Engineer: The site includes the methionine at the very tip of the target, a NifU-family SUF system FeS assembly protein from Lactobacillaceae.

The target sequence is: MGLAKLNELYKTVIIDHAQFPRHKGELADPTGEKRLKNPTCGDVIKVSVVVKDGQINDVAFDGSGCTISQASASLMTTVLIGKDVKTARKLILAFSKLISGDEIDDEDEELLGDAAIVGTVAEFPTRIKCAALAWHAMDEVLNEEGSGASD

The starting minibinder, 90 residues long, is: DEFDFEFDEDLEREYGRLFDDAREEARELREEFRELGGDEREFRIYKLLYIRVMKEEFREESGNDEEAVREFVKFMRRILRRVFRELFEQ

The two are predicted to dock like this:
């Protein structure tokens, strides 16, 4: 298994999620929403969630942007749906560490799955914000949920 | 050879071909990466992709024995940590 074959696998993961995004759209009755814009490239991501009893029951994203931002958002939904908020916050932090070039726990890396590939492979500094955008929006919406503001 | 350590006698008896394949692939990765001269970030990319490929092969060959898959991934991470050290910490 050569490096060229591994590079093709990386591209396949990115293109699949960009062309066939998971959970792209709107939720009928979200408990939280957050929309962020990447000021560098103009990418826009909206994240919608249903959080009940400290668990993330559903996540959707929408918006427009580059292949990396769309693939990252799609992967994020596959990772975070079904997690409790505490675990989701840990994974969001782990993803942020990967983008910064830091190592993360083996357990967090396993839970991130293919999202860890995107978090590690942001090829240029300007792509880091593209990869991070959905995760930042998710972090903000969960902070609002963690305050109990959903009354 | 640093990769010839015995990790789990029972698993290596049952799945020895896959454990030996993982060792040989790690040697190939080390040599290819040494020739290309990449940095630590690039190595982490290949580590993640390599683990993904070998884990799925192991899962398929083991008939979805998830406990064995988890142990095999631990083995792979141990080998790849040694490759990392040889490339970047000498």

How do they meet?

Analyst: The binder's first two helices surround that methionine, the second also lies against a hydrophobic patch, and the third faces an acidic stretch. All structures and outcomes here are computed, not measured.

Engineer: What happens with Glu32Lys and Leu48Ser together in the binder?

Analyst: Glu32 touches target Gly2 and Leu3, hydrogen-bonding to the Leu3 backbone, while Leu48 rests against target Glu109, Ala116 and Ile117. The pair is predicted to destabilize the complex greatly. No reliable binding arrangement emerges, and the charge reversal, the loss of hydrophobic bulk or both could be responsible.

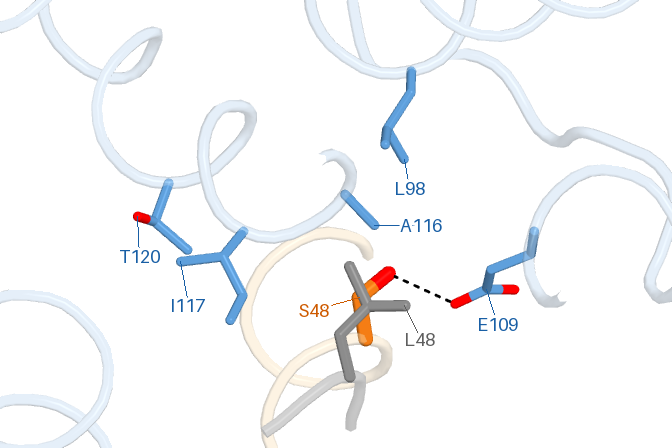
Leu48Ser is shown near target Glu109, Ala116 and Ile117, with the old side chain gray, the new one orange and target residues blue. Throughout, dashed lines are the polar contacts of just the one model drawn; only those that persist from model to model count as bonds in the text.

Engineer: And Glu40Ile?

Analyst: Glu40, in helix 2, has no lasting contact with the target. Predicted stability is about the same, so the starting design stays. Isoleucine also makes no steady contact, and binder Met54 loses its contact with target Met1 at no apparent cost.

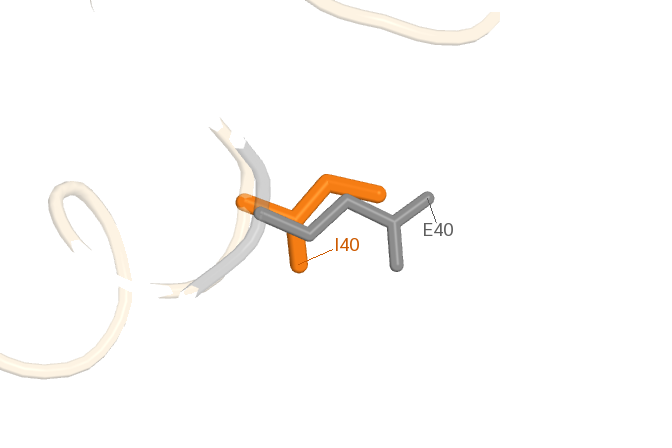
Glu40Ile is shown with no target residue close enough to draw.

Engineer: What about Arg52Gln?

Analyst: Arg52, in helix 2, lies against target Leu9 and forms a salt bridge with target Asp114. Glutamine is predicted to destabilize the complex. The mutant's placement is uncertain, but a neutral amide cannot form that bridge, which may explain the loss.

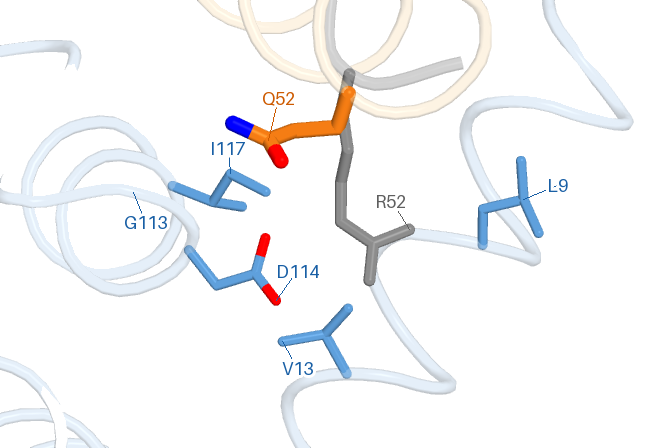
Arg52Gln is shown near target Leu9, Asp114 and Ile117.

Engineer: How does Asp21Glu fare?

Analyst: Asp21 sits in helix 1 without a consistent target partner. The substitution is predicted to leave stability essentially unchanged and is not kept. Glutamate retains the charge, and its extra length finds no partner either.

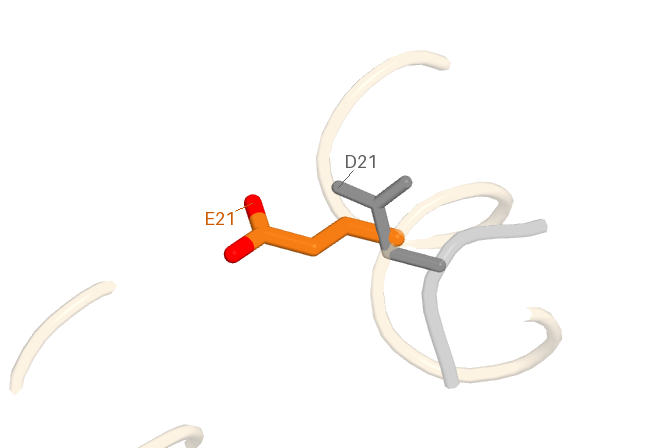
Asp21Glu is shown with no target residue within drawing range.

Engineer: What does Arg41Leu do?

Analyst: Arg41, in helix 2, only grazes target Ile99, Ser100, Gly101, Thr120 and Ala122. Leucine is predicted to destabilize the complex, and no dependable geometry results. Such faint contacts do not readily explain this.

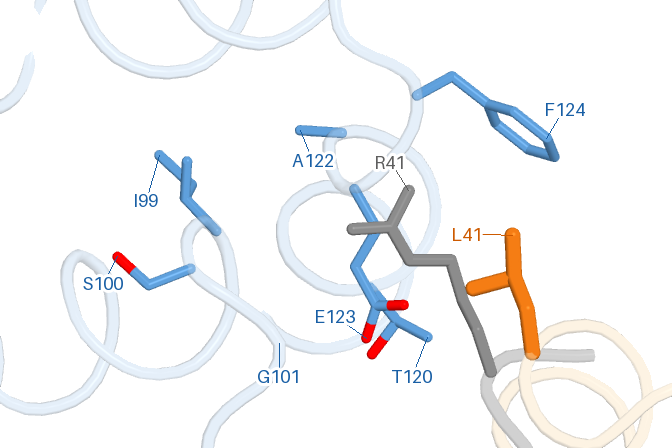
Arg41Leu is shown near target Ile99, Ser100, Gly101, Thr120 and Ala122.

Engineer: And Arg77Met, in helix 3?

Analyst: Arg77 forms salt bridges with target Asp106, Glu109 and Glu110. This mutant is predicted to destabilize the complex severely. Its contacts cannot be assigned, but uncharged methionine presumably leaves the acidic cluster without an important countercharge.

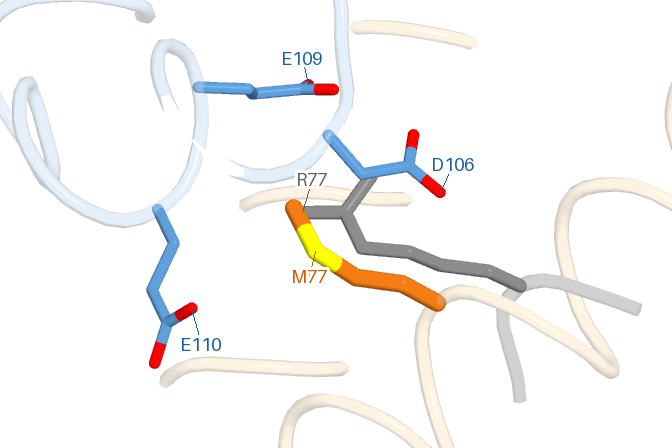
Arg77Met is shown beside target Asp106, Glu109 and Glu110.

Engineer: What about Ile45Phe?

Analyst: Ile45, in helix 2, touches target Thr120 and Val121. Phenylalanine is predicted to stabilize the complex, and this mutant becomes the running best. The ring keeps Val121 and exchanges Thr120 for target Tyr10 and Ile117. It probably fills the hydrophobic space between the target's helices more completely.

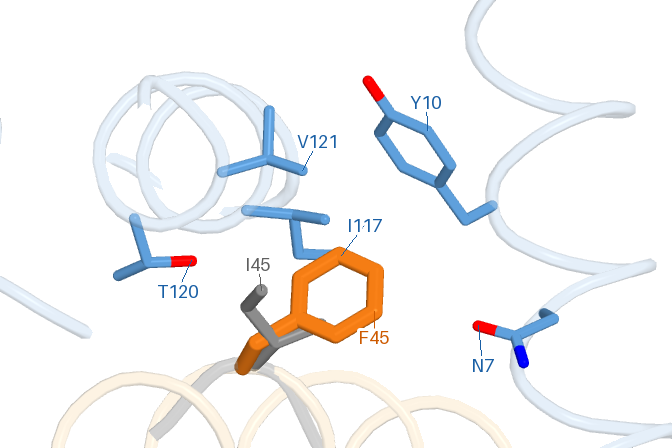
Ile45Phe is shown among target Tyr10, Ile117, Thr120 and Val121.

Engineer: On that background, what do Tyr50Ile and Arg52Gln do together?

Analyst: Tyr50, in helix 2, brushes target Leu6, and Arg52 still engages target Leu9 and Asp114. Together the substitutions are predicted to destabilize the complex greatly, with no clear binding mode. The missing salt bridge likely contributes, but the share due to Tyr50Ile is unknown, since the earlier Arg52Gln mutant has a different background.

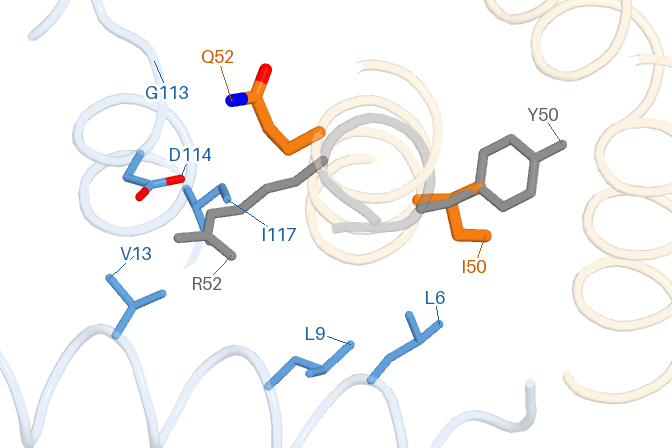
Tyr50Ile and Arg52Gln are shown near target Leu6, Leu9 and Asp114.

Engineer: How about Arg52Tyr?

Analyst: It replaces the same arginine against target Leu9 and Asp114, and is predicted to destabilize the complex sharply. The binder cannot be placed with confidence. Tyrosine lacks the positive charge, and its rigid ring may fit poorly too.

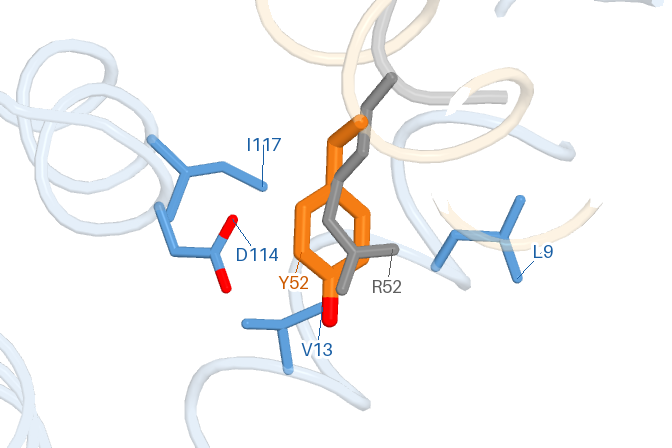
Arg52Tyr is shown near target Leu9, Val13, Asp114 and Ile117.

Engineer: What follows from Tyr46Phe?

Analyst: Tyr46, in helix 2, contacts target Leu3, Leu6 and Asn7, with a hydrogen bond to Asn7. Removing its hydroxyl is predicted to destabilize the complex. Phenylalanine still meets both leucines but loses Asn7, suggesting that the polar link adds something the ring alone cannot.

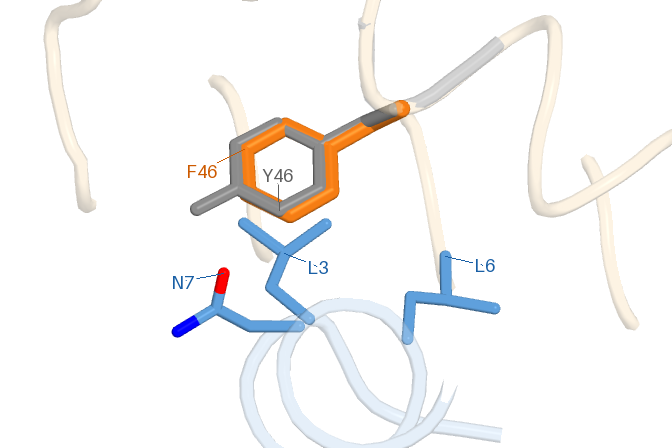
Tyr46Phe is shown beside target Leu3, Leu6 and Asn7.

Engineer: And Arg52Met?

Analyst: Again the arginine starts against target Leu9, paired with target Asp114. Methionine is predicted to destabilize the complex. It touches both residues and adds target Ile117, but makes no salt bridge. Extra hydrophobic contact apparently does not repay the lost charge pairing.

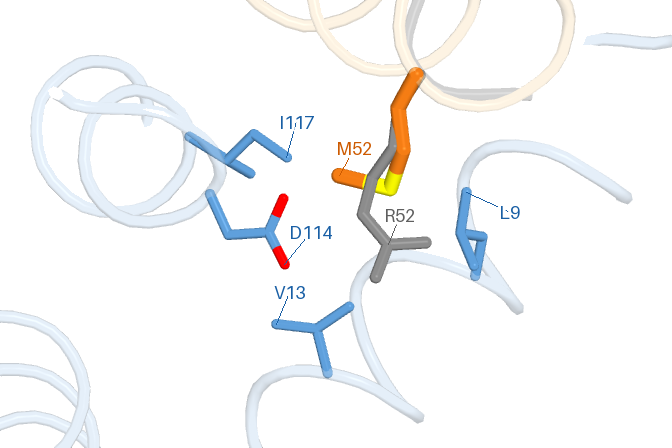
Arg52Met is shown near target Leu9, Asp114 and Ile117.

Engineer: What happens with Leu49Lys?

Analyst: Leu49, in helix 2, nestles among target Leu6, Leu9, Tyr10 and Ile117. Lysine is predicted to destabilize the complex strongly. There is no trustworthy arrangement to inspect, but burying a charge among these largely nonpolar side chains would likely be costly, because it must shed water with no opposite charge to compensate.

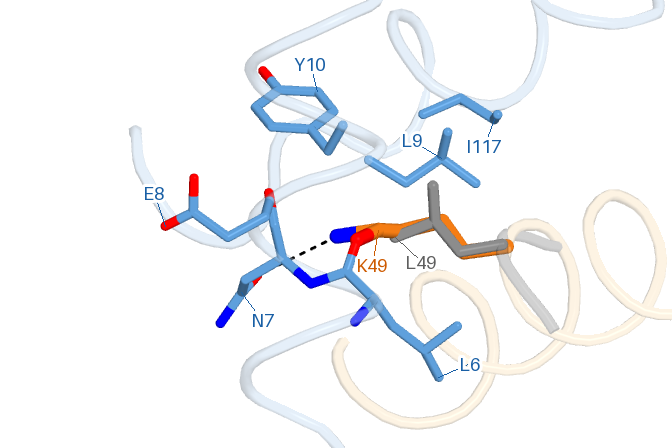
Leu49Lys is shown among target Leu6, Leu9, Tyr10 and Ile117.

Engineer: How does Leu36Ile fare?

Analyst: Leu36, in helix 1, leans on target Leu3. The substitution is predicted to stabilize the complex and joins Phe45 in the running best. Isoleucine touches the same leucine, so the contacts do not explain the gain, though its different branching might fit better.

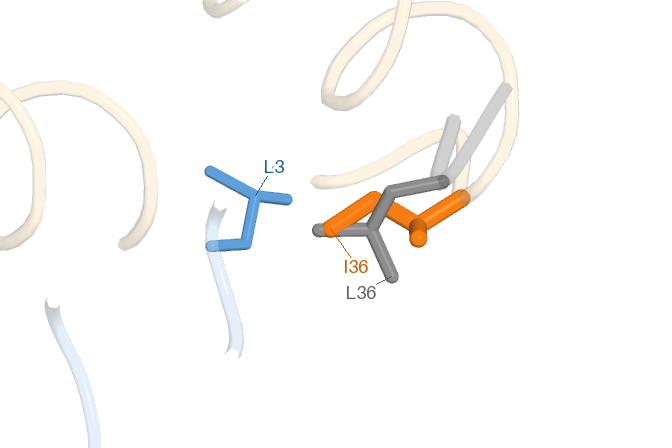
Leu36Ile is shown beside target Leu3.

Engineer: What if Phe45Ile now restores the original residue?

Analyst: Phe45 lies against target Tyr10, Ile117 and Val121. Reverting it is predicted to destabilize the complex greatly. Isoleucine reaches target Tyr10 and Thr120 but misses Ile117 and Val121, supporting the idea that the larger ring spans this patch better.

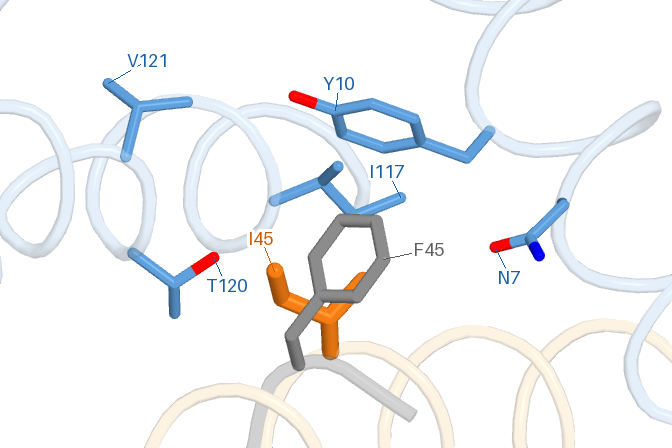
Phe45Ile is shown among target Tyr10, Ile117, Thr120 and Val121.

Engineer: And Arg52Tyr with Ile36 in the binder?

Analyst: Arg52 has its usual contact with target Leu9 and bridge to target Asp114. Here too, tyrosine is predicted to destabilize the complex severely. It touches target Val13, Asp114 and Ile117 without a salt bridge. Binder Phe45 and Leu48 lose Ile117, and binder Leu49 loses Leu9 while binder Val53 gains it. Beyond removing the charge, the ring seems to disturb its neighbors' packing.

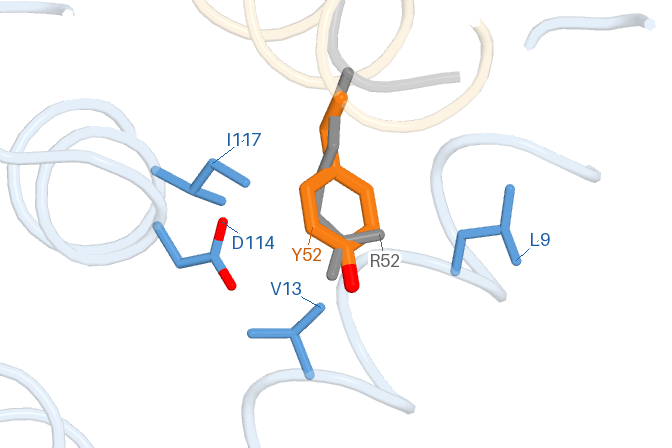
Arg52Tyr is shown with target Leu9, Val13, Asp114 and Ile117.

Engineer: What about Leu48Arg with Leu49Val?

Analyst: Leu48 covers target Glu109, Ala116 and Ile117, and Leu49 meets target Leu6, Leu9, Tyr10 and Ile117. The combination is predicted to destabilize the complex by a wide margin. Arg48 gains a salt bridge to Glu109 and a hydrogen bond to target Thr120, but loses Ile117. Val49 loses Tyr10, and binder Arg52 loses Leu9. The new polar links probably cannot offset the thinner hydrophobic packing, though neither substitution can be blamed alone.

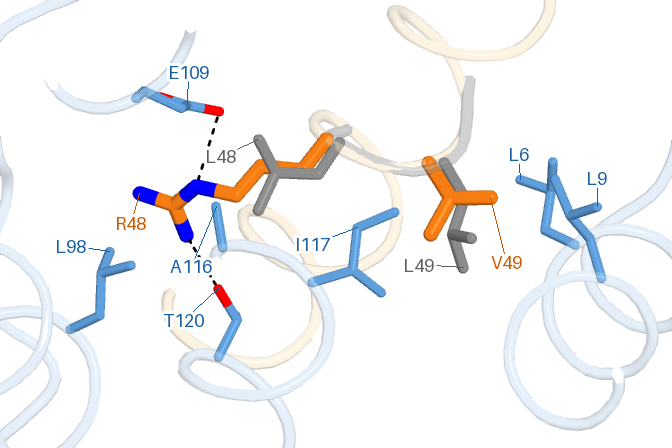
Leu48Arg and Leu49Val are shown near target Leu6, Leu9, Glu109, Ile117 and Thr120.

Engineer: What do Glu28Lys and Leu29His do in helix 1?

Analyst: In the running best, Glu28 touches target Met1 and hydrogen-bonds to its backbone, while Leu29 skims target Leu3 and Leu6. The pair is predicted to have little effect on stability and is not carried forward. Lys28 has no steady partner, His29 skims the same leucines, and binder Glu25 no longer packs against Met1. Those particular Met1 contacts may be dispensable.

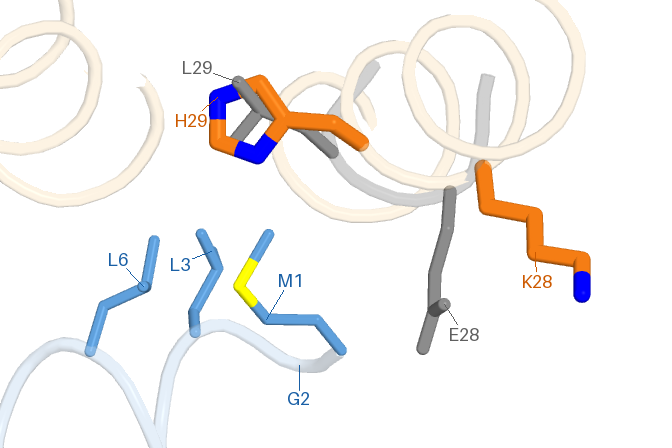
Glu28Lys and Leu29His are shown near target Met1, Gly2, Leu3 and Leu6.

Engineer: And Glu25Asn with Phe33Leu?

Analyst: Both are in helix 1, where Glu25 rests on target Met1 and hydrogen-bonds to its backbone, and Phe33 lightly contacts target Leu3. This mutant is predicted to stabilize the complex and becomes the running best. Asn25 and Leu33 keep their predecessors' contacts, so the reason is unclear, and neither can take the credit alone.

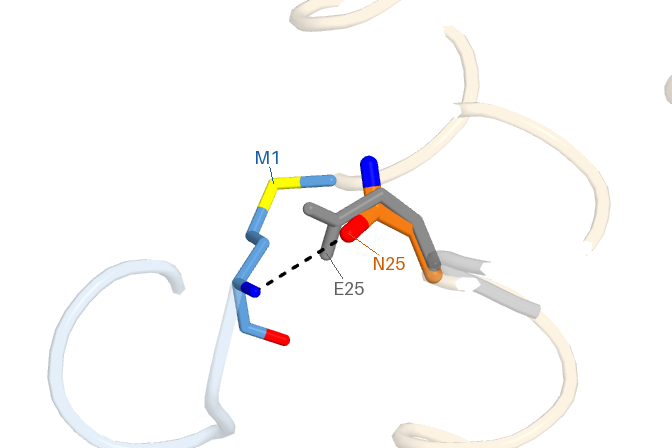
Glu25Asn is shown beside target Met1.

Engineer: Which design is best overall?

Analyst: It carries Glu25Asn, Phe33Leu, Leu36Ile and Ile45Phe. Together they are predicted to stabilize the complex greatly relative to the start, and the interface is modelled with confidence.

Its sequence is: DEFDFEFDEDLEREYGRLFDDARENARELREELREIGGDEREFRFYKLLYIRVMKEEFREESGNDEEAVREFVKFMRRILRRVFRELFEQ

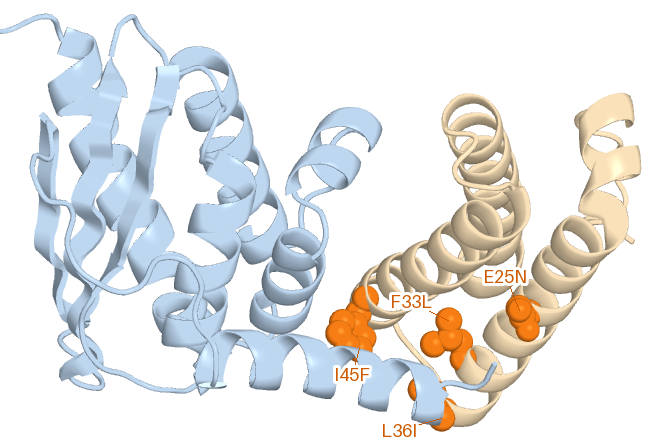
The whole final complex is shown with the target pale blue, the binder pale orange and the side chains that differ from the start as orange spheres.

Engineer: What does this target want from a binder?

Analyst: The predictions favor a hydrophobic face on helix 2, with Phe45 against target Tyr10, Ile117 and Val121, and leucines at binder positions 48 and 49. At position 46 they favor tyrosine, whose hydroxyl can reach target Asn7. Beside that face they favor positive charge, with Arg52 opposite target Asp114 and Arg77 opposite target Asp106, Glu109 and Glu110.

Helix 1, near target Met1 and Leu3, appears more tolerant, and there the predictions prefer Ile36 and the combination of Asn25 with Leu33. They also prefer arginine to leucine at position 41, for unclear reasons. They argue against shrinking or charging the central hydrophobic side chains, removing the Tyr46 hydroxyl, or trading the salt bridges of Arg52 and Arg77 for neutral bulk.